# Designing a minibinder for a bacterial SRPBCC domain-containing protein

Target sequence: MKKLHYEITINANREKVWQAITEDKNYREWTSPFNMASYFEGSWNEGNKIRFLGVDEKNNEIGGMLSLVEKSDHPSYISLKHYGQIVKGKEDTTSEEVKKWAPSYENYTLEKISDNSTRFISELDSHDEWEEMLKNSWPKALKKLKEIAER

Starting minibinder, 69 residues: DDDDDDEDDEKLRKLLAKLAKFLVKFEARVEEMEKNGVNSKEDREELRRLRKAIPSIQRQMLWILEQLQ

The predicted pose of the binder on its target:
């Protein structure tokens, strides 16, 4: 298991970047490179469950990822623990498929560079099956996040 | 118009077609569920998920159309 690292400098303060990441409309926009209908259900507050959802093309349905907000230190840091999936309308935390990758972490760091500049860092666990998709999509997502935050 | 711009537009048109396909499919599923009623937790959750996903699909289709114009 390898960690991937993506970062971008955003010409906005950390609060603007935080809102760009976590607000429903903004989240749908910056994560669209990952899935044609990417969205979330839940709360970004520490200790809460959050579901990351989208089109499951293979099964012609909405499916996704079951996650825990393991850390949420506003406006500096988010740690997401991905522990299961939604497939065919059912939550799955125990299957052999889930055991291959769970738990896996996705962590966001917002470093203050200046009053109006933030370094956004995403670090996430990589699995062979998803690595190419992640490498193709994250640069596009970072560009969208920057655009949203700098509006 | 160079070849890179035409290739990007073609990728956008393919994505648009895929979005339209899933939009039609999901809207039809929502209509079916509303007509027949939902009787289980699983069906209620499916309906909720579809209703939330449809606006994301629609918004992304609108963005693509704006890029192609």
């Amino acid at each position: 298991m390898k960690k991937l690292h993506y970062e971008i400098t955003i010409n906005a303060n950390r609060e603007k970047v935080w809102q760009a990441i976590t607000e429903d409309k903004n989240y749908r926009e910056w994560t669209s490179p990952f899935n044609m209908a990417s969205y979330f259900e839940g709360s970004w507050n520490e200790g809460n469950k959050i579901r990351f959802l989208g089109v499951d093309e293979k099964n012609n349905e909405i499916g996704g990822m079951l996650s825990l907000v393991e850390k949420s230190d506003h406006p500096s840091y988010i740690s997401l623990k991905h522990y299961g999936q939604i497939v065919k309308g059912k939550e799955d935390t125990t299957s052999e498929e889930v055991k291959k990758w769970a738990p896996s972490y996705e962590n966001y760091t917002l470093e203050k560079i200046s009053d109006n500049s933030t370094r956004f860092i995403s670090e996430l666990d990589s699995h062979d099956e998803w690595e190419e998709m992640l490498k193709n999509s994250w640069p596009k997502a970072l560009k969208k996040l920057k655009e949203i935050a700098e509006r | 118009d160079d070849d890179d711009d035409d290739e990007d537009d073609e990728k956008l048109r393919k994505l648009l077609a895929k979005l339209a396909k899933f939009l039609v499919k999901f809207e039809a599923r929502v209509e079916e569920m509303e007509k027949n009623g939902v009787n289980s937790k699983e069906d209620r959750e499916e309906l909720r998920r579809l209703r939330k996903a449809i606006p994301s699909i629609q918004r992304q289709m609108l963005w693509i159309l704006e890029q192609l114009q």

The site on this SRPBCC domain-containing protein includes strand residues Tyr39, Glu41, Arg51, Val55, Asn60, Ile62 and Ile86, loop residues Met36, Ala37 and Glu57, and helical Arg28. Two binder helices meet it. Helix 1 lies along the target's Met36 and the stretch from Val55 to Ile62, while helix 2 runs past the target's Glu41, Tyr39, Ala37 and Arg28.

All structures and binding effects here are computed estimates, and none has been tested in an experiment. Each variant is built on and compared with the template, meaning the best design so far.

## Helix 2 and the target's Tyr39 region

Q: What does W63N, late in helix 2, do to the starting design?

A: The predicted effect is positive, and this variant becomes the template. Binder Trp63 only grazes target Lys144, and Asn63 has no lasting target contact. Nearby, binder Gln60 gains a hydrogen bond to the backbone of target Met36. Removing a large, little-used ring may help the neighboring residues settle.

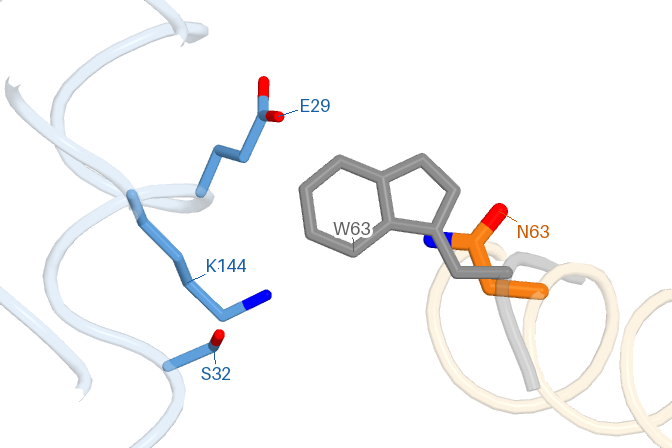
W63N is shown near target Glu29, Ser32 and Lys144, with the old side chain gray, the new one orange and target residues blue. The close-ups each come from a single predicted structure, whose polar contacts are dashed; only those that persist from model to model count as bonds in the text.

Q: How do R49M and K52L fare together in helix 2?

A: The variant underperforms badly in silico. Both binder positions keep their backbone hydrogen bonds, to target Tyr39 and Arg28 respectively. Met49 trades contact with target Ile62 for Leu53 and Ile86, while Leu52 still touches target Tyr39 and Glu41 but cannot form the salt bridge that Lys52 makes with Glu41. Losing two positive charges near that acid may contribute, though neither mutation can be blamed individually.

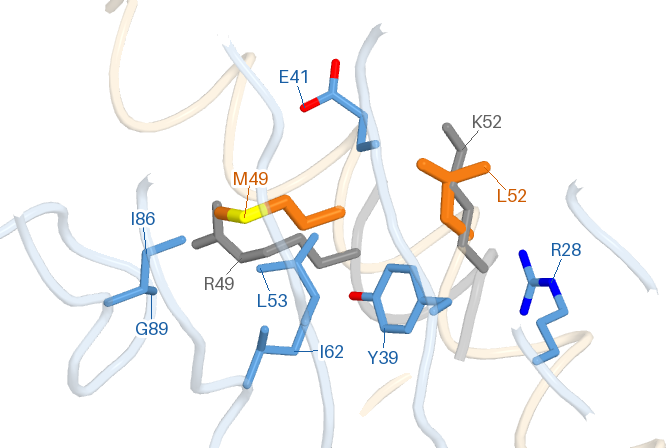
R49M and K52L are shown with target Arg28, Tyr39, Glu41, Leu53, Ile62 and Ile86.

## Helix 1 and the target's Met36 and Asn60

Q: What follows from F22W in helix 1?

A: Predicted affinity decreases sharply. Binder Phe22 nestles among target Met36, Val55, Glu57 and Asn60, but with tryptophan the model finds no reliable binding arrangement. The double ring may suit this space poorly, although its contacts cannot be judged here.

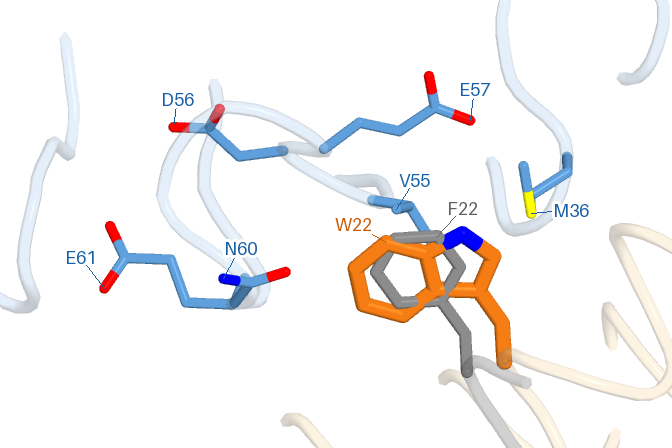
F22W is shown among target Met36, Val55, Glu57 and Asn60.

Q: How does F26M, one turn further along, compare?

A: It ranks worse. Binder Phe26 spans target Val55, Asn60, Glu61 and Ile62, whereas Met26 reaches only Ile62. The binder also shifts, and its Phe22 leaves target Met36 and Glu57 while gaining Glu61. A broad, rigid ring seems to position helix 1 better than a flexible chain does.

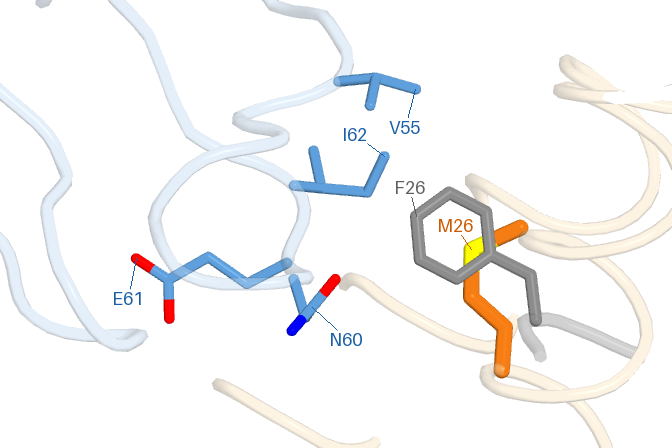
F26M is shown beside target Val55, Asn60, Glu61 and Ile62.

Q: What is the effect of L19S in helix 1?

A: It is predicted to be beneficial and joins W63N in the template. Binder Leu19 rests against target Met36, which Ser19 merely brushes. Binder Ile57 now contacts Met36, while binder Gln60 loses its hydrogen bond to that residue's backbone. The leucine appears dispensable, perhaps because helix 2 can cover the methionine instead.

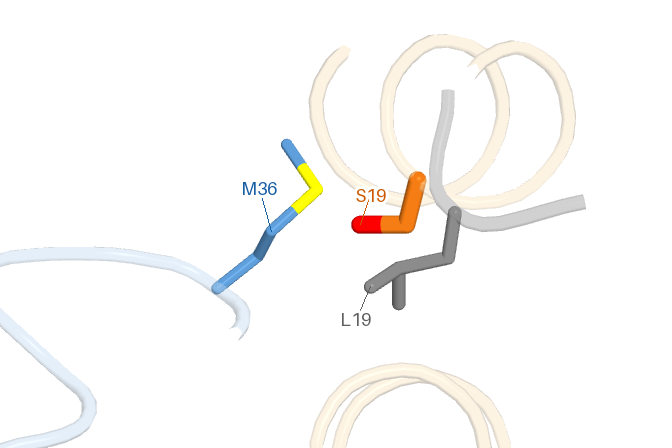
L19S is shown next to target Met36.

Q: What about L15Q, a turn earlier?

A: The predicted effect is neutral, so the template stays. Neither leucine nor glutamine at binder position 15 touches the target consistently, which probably explains why polarity matters little here.

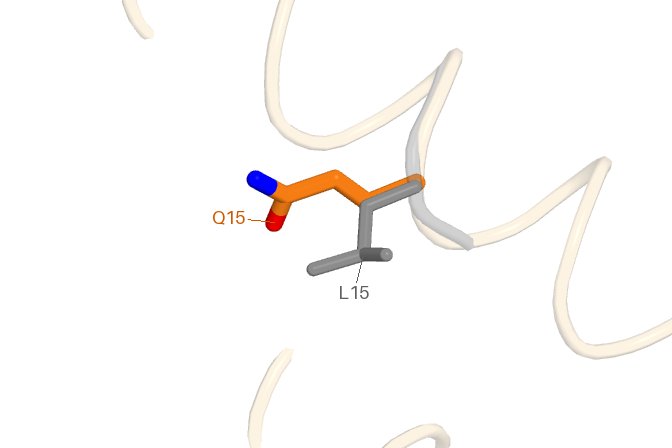
L15Q is shown with no target residue close enough to be drawn.

Q: How does F22W fare now that the template carries Ser19?

A: It again underperforms in silico, though less severely. Binder Trp22 reaches the same target residues as phenylalanine: Met36, Val55, Glu57 and Asn60. Binder Phe26, however, loses contact with target Asn60. The larger ring gains no new partner and may disturb its neighbor.

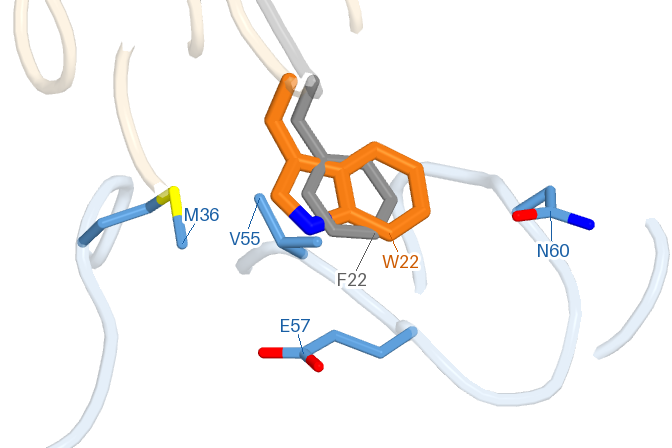
F22W is shown with target Met36, Val55, Glu57 and Asn60.

## Around the target's Arg28, Ile62 and Met36

Q: What happens with P55D in helix 2?

A: The predicted effect is strongly negative. Binder Pro55 has no persistent target contact, while Asp55 forms a salt bridge with target Arg28. Binder Arg49 also gains one with target Glu41. However, binder Arg59 comes close to the like-charged target Arg28, and contacts are lost between binder Phe26 and target Asn60 and between binder Arg49 and target Ile86. Proline may give helix 2 a useful shape that new salt bridges cannot make up for.

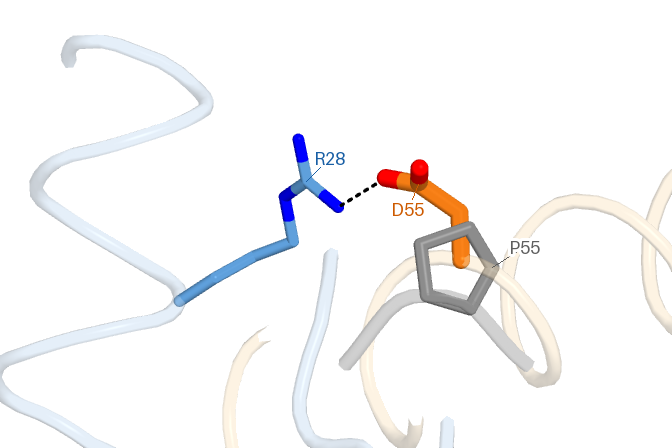
P55D is shown beside target Arg28.

Q: How does A28K in helix 1 combine with R49M in helix 2?

A: The pair ranks worse. Binder position 28 makes no regular target contact as alanine or lysine. Binder Met49 keeps the backbone hydrogen bond to target Tyr39 and the contact with Ile62, and it removes a positive charge near target Arg51, but it loses target Ile86. That points tentatively to R49M, although this variant does not isolate it.

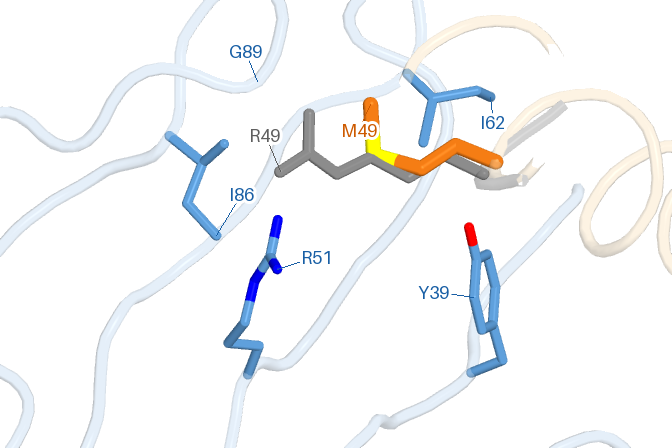
R49M is shown with target Tyr39, Arg51, Ile62 and Ile86.

Q: What does S19E do in helix 1?

A: It is predicted to be neutral and is not kept. Binder Glu19 lies more fully against target Met36 than serine does. As with the original leucine, more contact from this position brings no evident advantage.

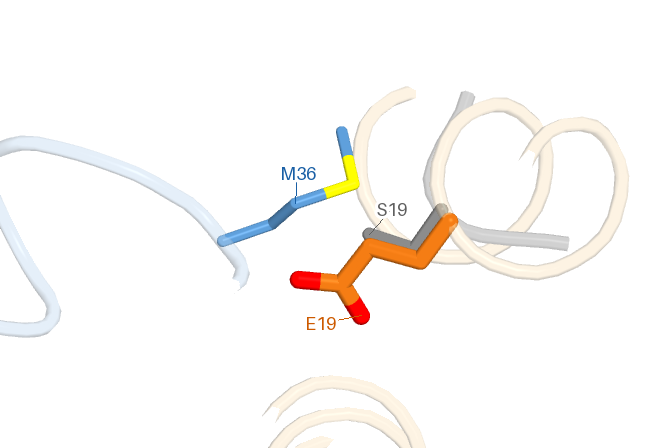
S19E is shown next to target Met36.

Q: What is the result of S19M in helix 1 with S56W in helix 2?

A: Predicted affinity decreases. Binder Met19 adds contact with target Met36. Binder Trp56 spreads over target Arg28, Glu29 and Ala37 but gives up the serine's hydrogen bond to Arg28. Binder Lys52 also loses its salt bridge to target Glu41, and binder Gln60 leaves target Met36. Bulk at position 56 may push helix 2 out of place, but the two mutations' effects cannot be separated.

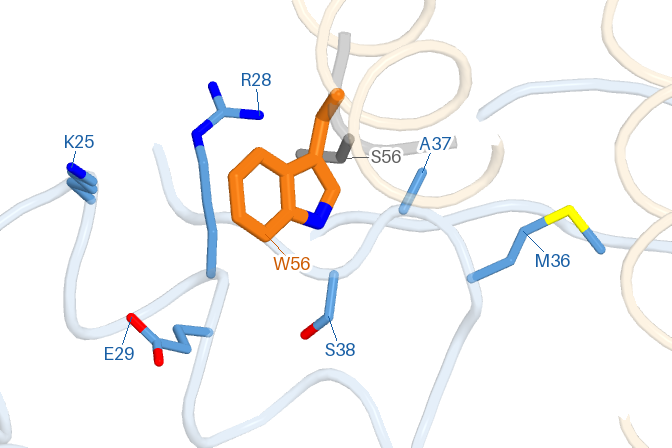
S56W is shown with target Arg28, Glu29, Met36 and Ala37.

## The target's Lys90, Glu57 and strand surface

Q: How does E42Y, early in helix 2, perform?

A: It ranks worse than the template. Binder Glu42 forms a salt bridge with target Lys90, whereas Tyr42 only skims target Gly89. The uncharged ring apparently offers too little to replace that peripheral charge pair.

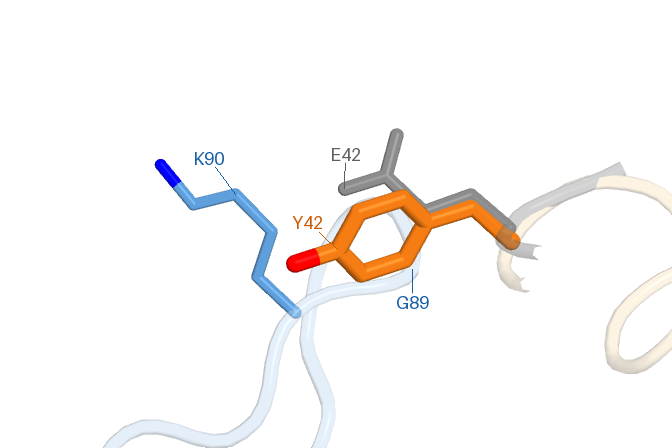
E42Y is shown near target Gly89 and Lys90.

Q: What does K18A change in helix 1?

A: The predicted effect is negative. Binder Lys18 lies along target Met36 and Glu57, forming a salt bridge with the latter. Ala18 retains only a faint touch on Met36. Lysine likely suits this spot because its hydrocarbon stem can cover the methionine while its charged tip meets the acid.

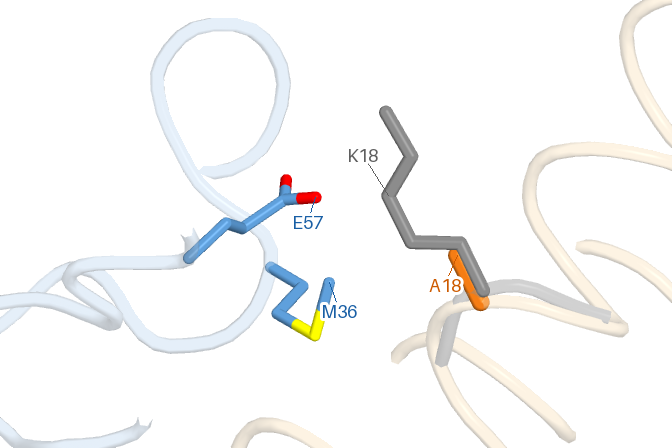
K18A is shown with target Met36 and Glu57.

Q: How does R49Y in helix 2 rank?

A: It ranks far worse. Binder Arg49 makes a backbone hydrogen bond with target Tyr39 and touches Ile62 and Ile86. Tyr49 instead hydrogen bonds to the backbone of target Ala37 and lies against Tyr39, Leu53, Gly54 and Ile62. Binder Lys25 and Phe26 meanwhile lose their respective hydrogen bond and packing with target Asn60. The ring finds new partners, but seemingly at a cost to the fit of both helices.

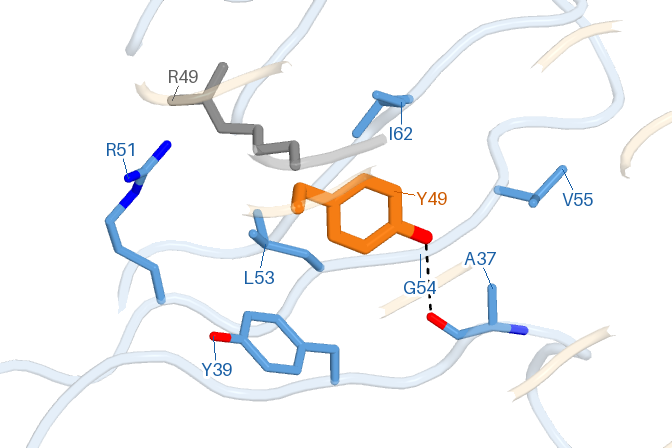
R49Y is shown among target Ala37, Tyr39, Leu53, Gly54 and Ile62.

Q: What is the outcome of K18Y in helix 1?

A: It is predicted to be highly deleterious. Binder Tyr18 still contacts target Met36 and Glu57, but a hydrogen bond replaces the salt bridge to Glu57. Together with K18A, this suggests that the positive charge matters, though the contacts do not explain why tyrosine costs more than alanine.

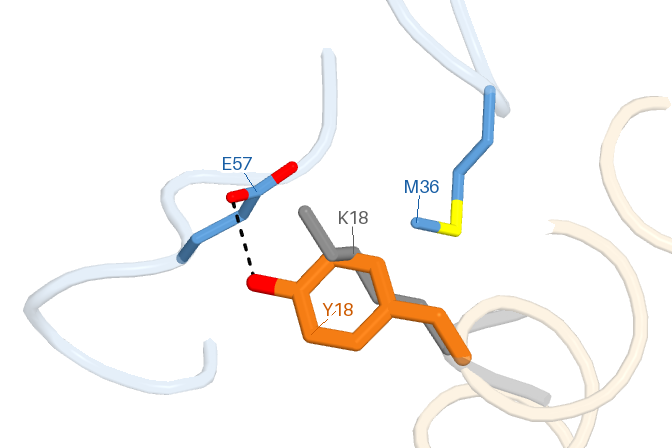
K18Y is shown with target Met36 and Glu57.

Q: What does R49E do in helix 2?

A: Predicted affinity decreases steeply. Binder Arg49 sits near target Arg51, so reversing its charge might look helpful, yet no trustworthy complex emerges with glutamate. Target Glu41 could repel the acid, or the shorter chain could cover target Ile62 and Ile86 poorly. Both ideas are conjecture.

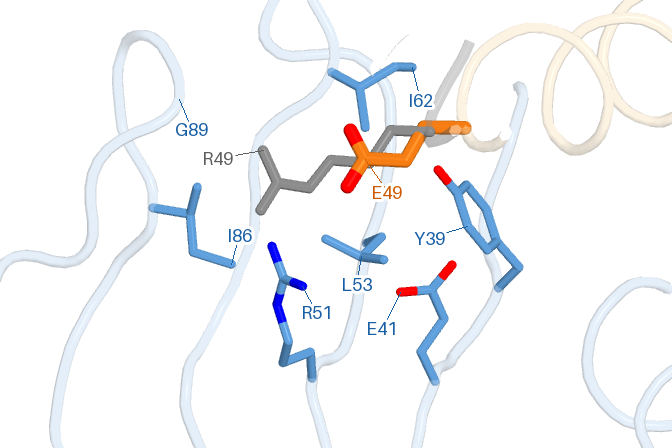
R49E is shown with target Tyr39, Glu41, Arg51, Ile62 and Ile86.

Q: How do R48H and A53F perform together in helix 2?

A: They underperform by a wide margin in silico, and the binder's placement becomes uncertain. In the template, binder Arg48 forms a salt bridge with target Glu41, and binder Ala53 fits against target Tyr39 and Ile62. Histidine would probably weaken the charge pair and phenylalanine could overfill the space, so either or both may be responsible.

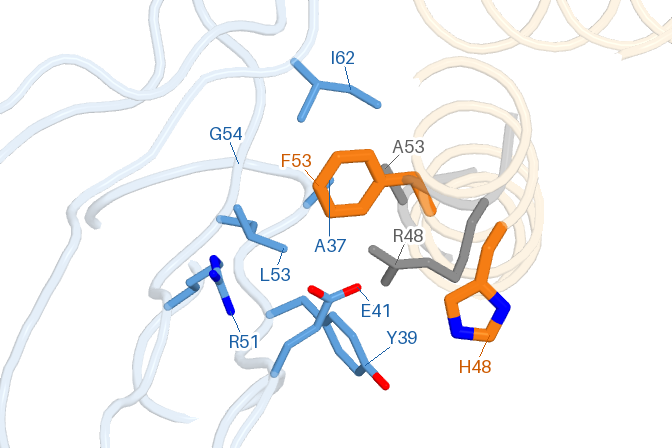
R48H and A53F are shown with target Tyr39, Glu41, Arg51 and Ile62.

Q: What comes of F22Y in helix 1 with K52G in helix 2?

A: The variant outperforms the template in silico, and both mutations are kept. Binder Tyr22 preserves the phenylalanine's contacts and adds a hydrogen bond to target Asn60, while binder Lys25 loses its hydrogen bond to Asn60 and binder Phe26 loses contact with it. Gly52 gives up packing with target Tyr39 and Glu41, along with the salt bridge, but retains the backbone hydrogen bond to target Arg28. Binder Arg48 now lies against target Glu41, and binder Ser56 hydrogen bonds to the backbone of target Ser38. The added hydroxyl, a closer approach of helix 2, or both could explain the gain.

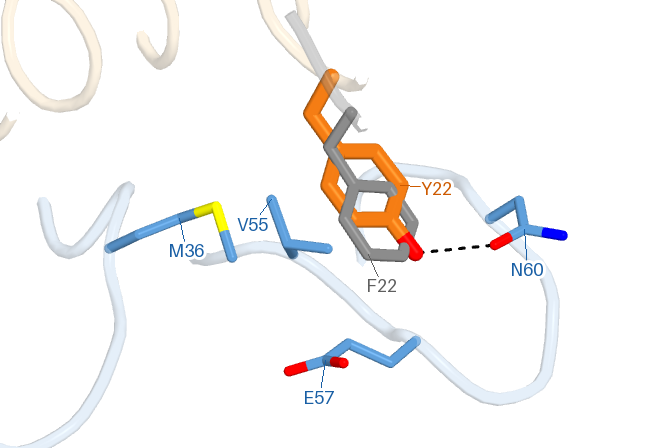
F22Y is shown among target Met36, Val55, Glu57 and Asn60.

## The resulting complex

The best design overall carries L19S, F22Y, K52G and W63N. It ranks far better than the starting design, and its interface is predicted with confidence.

Final sequence: DDDDDDEDDEKLRKLLAKSAKYLVKFEARVEEMEKNGVNSKEDREELRRLRGAIPSIQRQMLNILEQLQ

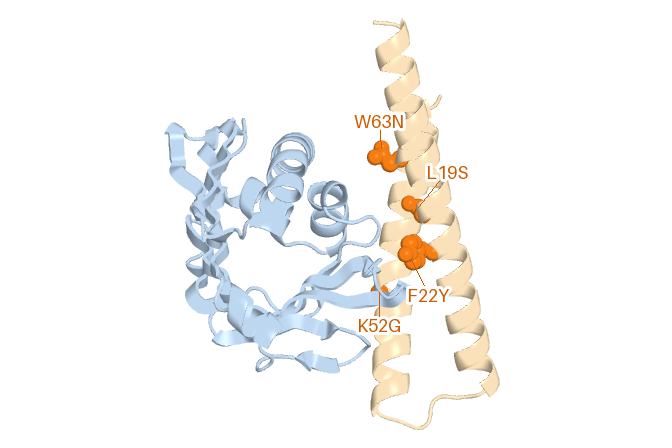
The whole final complex is shown with the target pale blue, the binder pale orange and side chains that differ from the start as orange spheres.

## What this target wants from a binder

On binder helix 1, the predictions favor a long, positive side chain at 18 to pair with target Glu57, and single aromatic rings at 22 and 26 to cover the surface around target Val55. Tyrosine at 22 can also hydrogen bond to target Asn60, though its benefit appears only alongside K52G. Position 19 does well with a polar residue, and position 15 tolerates one.

On binder helix 2, they favor Glu42 facing target Lys90, Arg49 over target Ile62 and Ile86, proline at 55, and asparagine over tryptophan at 63. The best design also pairs Arg48 with target Glu41, keeps small residues at 52, 53 and 56 along target Arg28, Ala37 and Tyr39, and covers target Met36 with Ile57 and Gln60. Support for these choices is less direct, since none is varied alone.

The predictions disfavor tryptophan at 22, methionine at 26, loss of the charge at 18 or 42, and the replacements tried for Arg49 and Pro55. Large rings at 53 and 56 are also suspect. On this target, an added contact or salt bridge is no guarantee of better predicted binding, especially when it disturbs the fit elsewhere.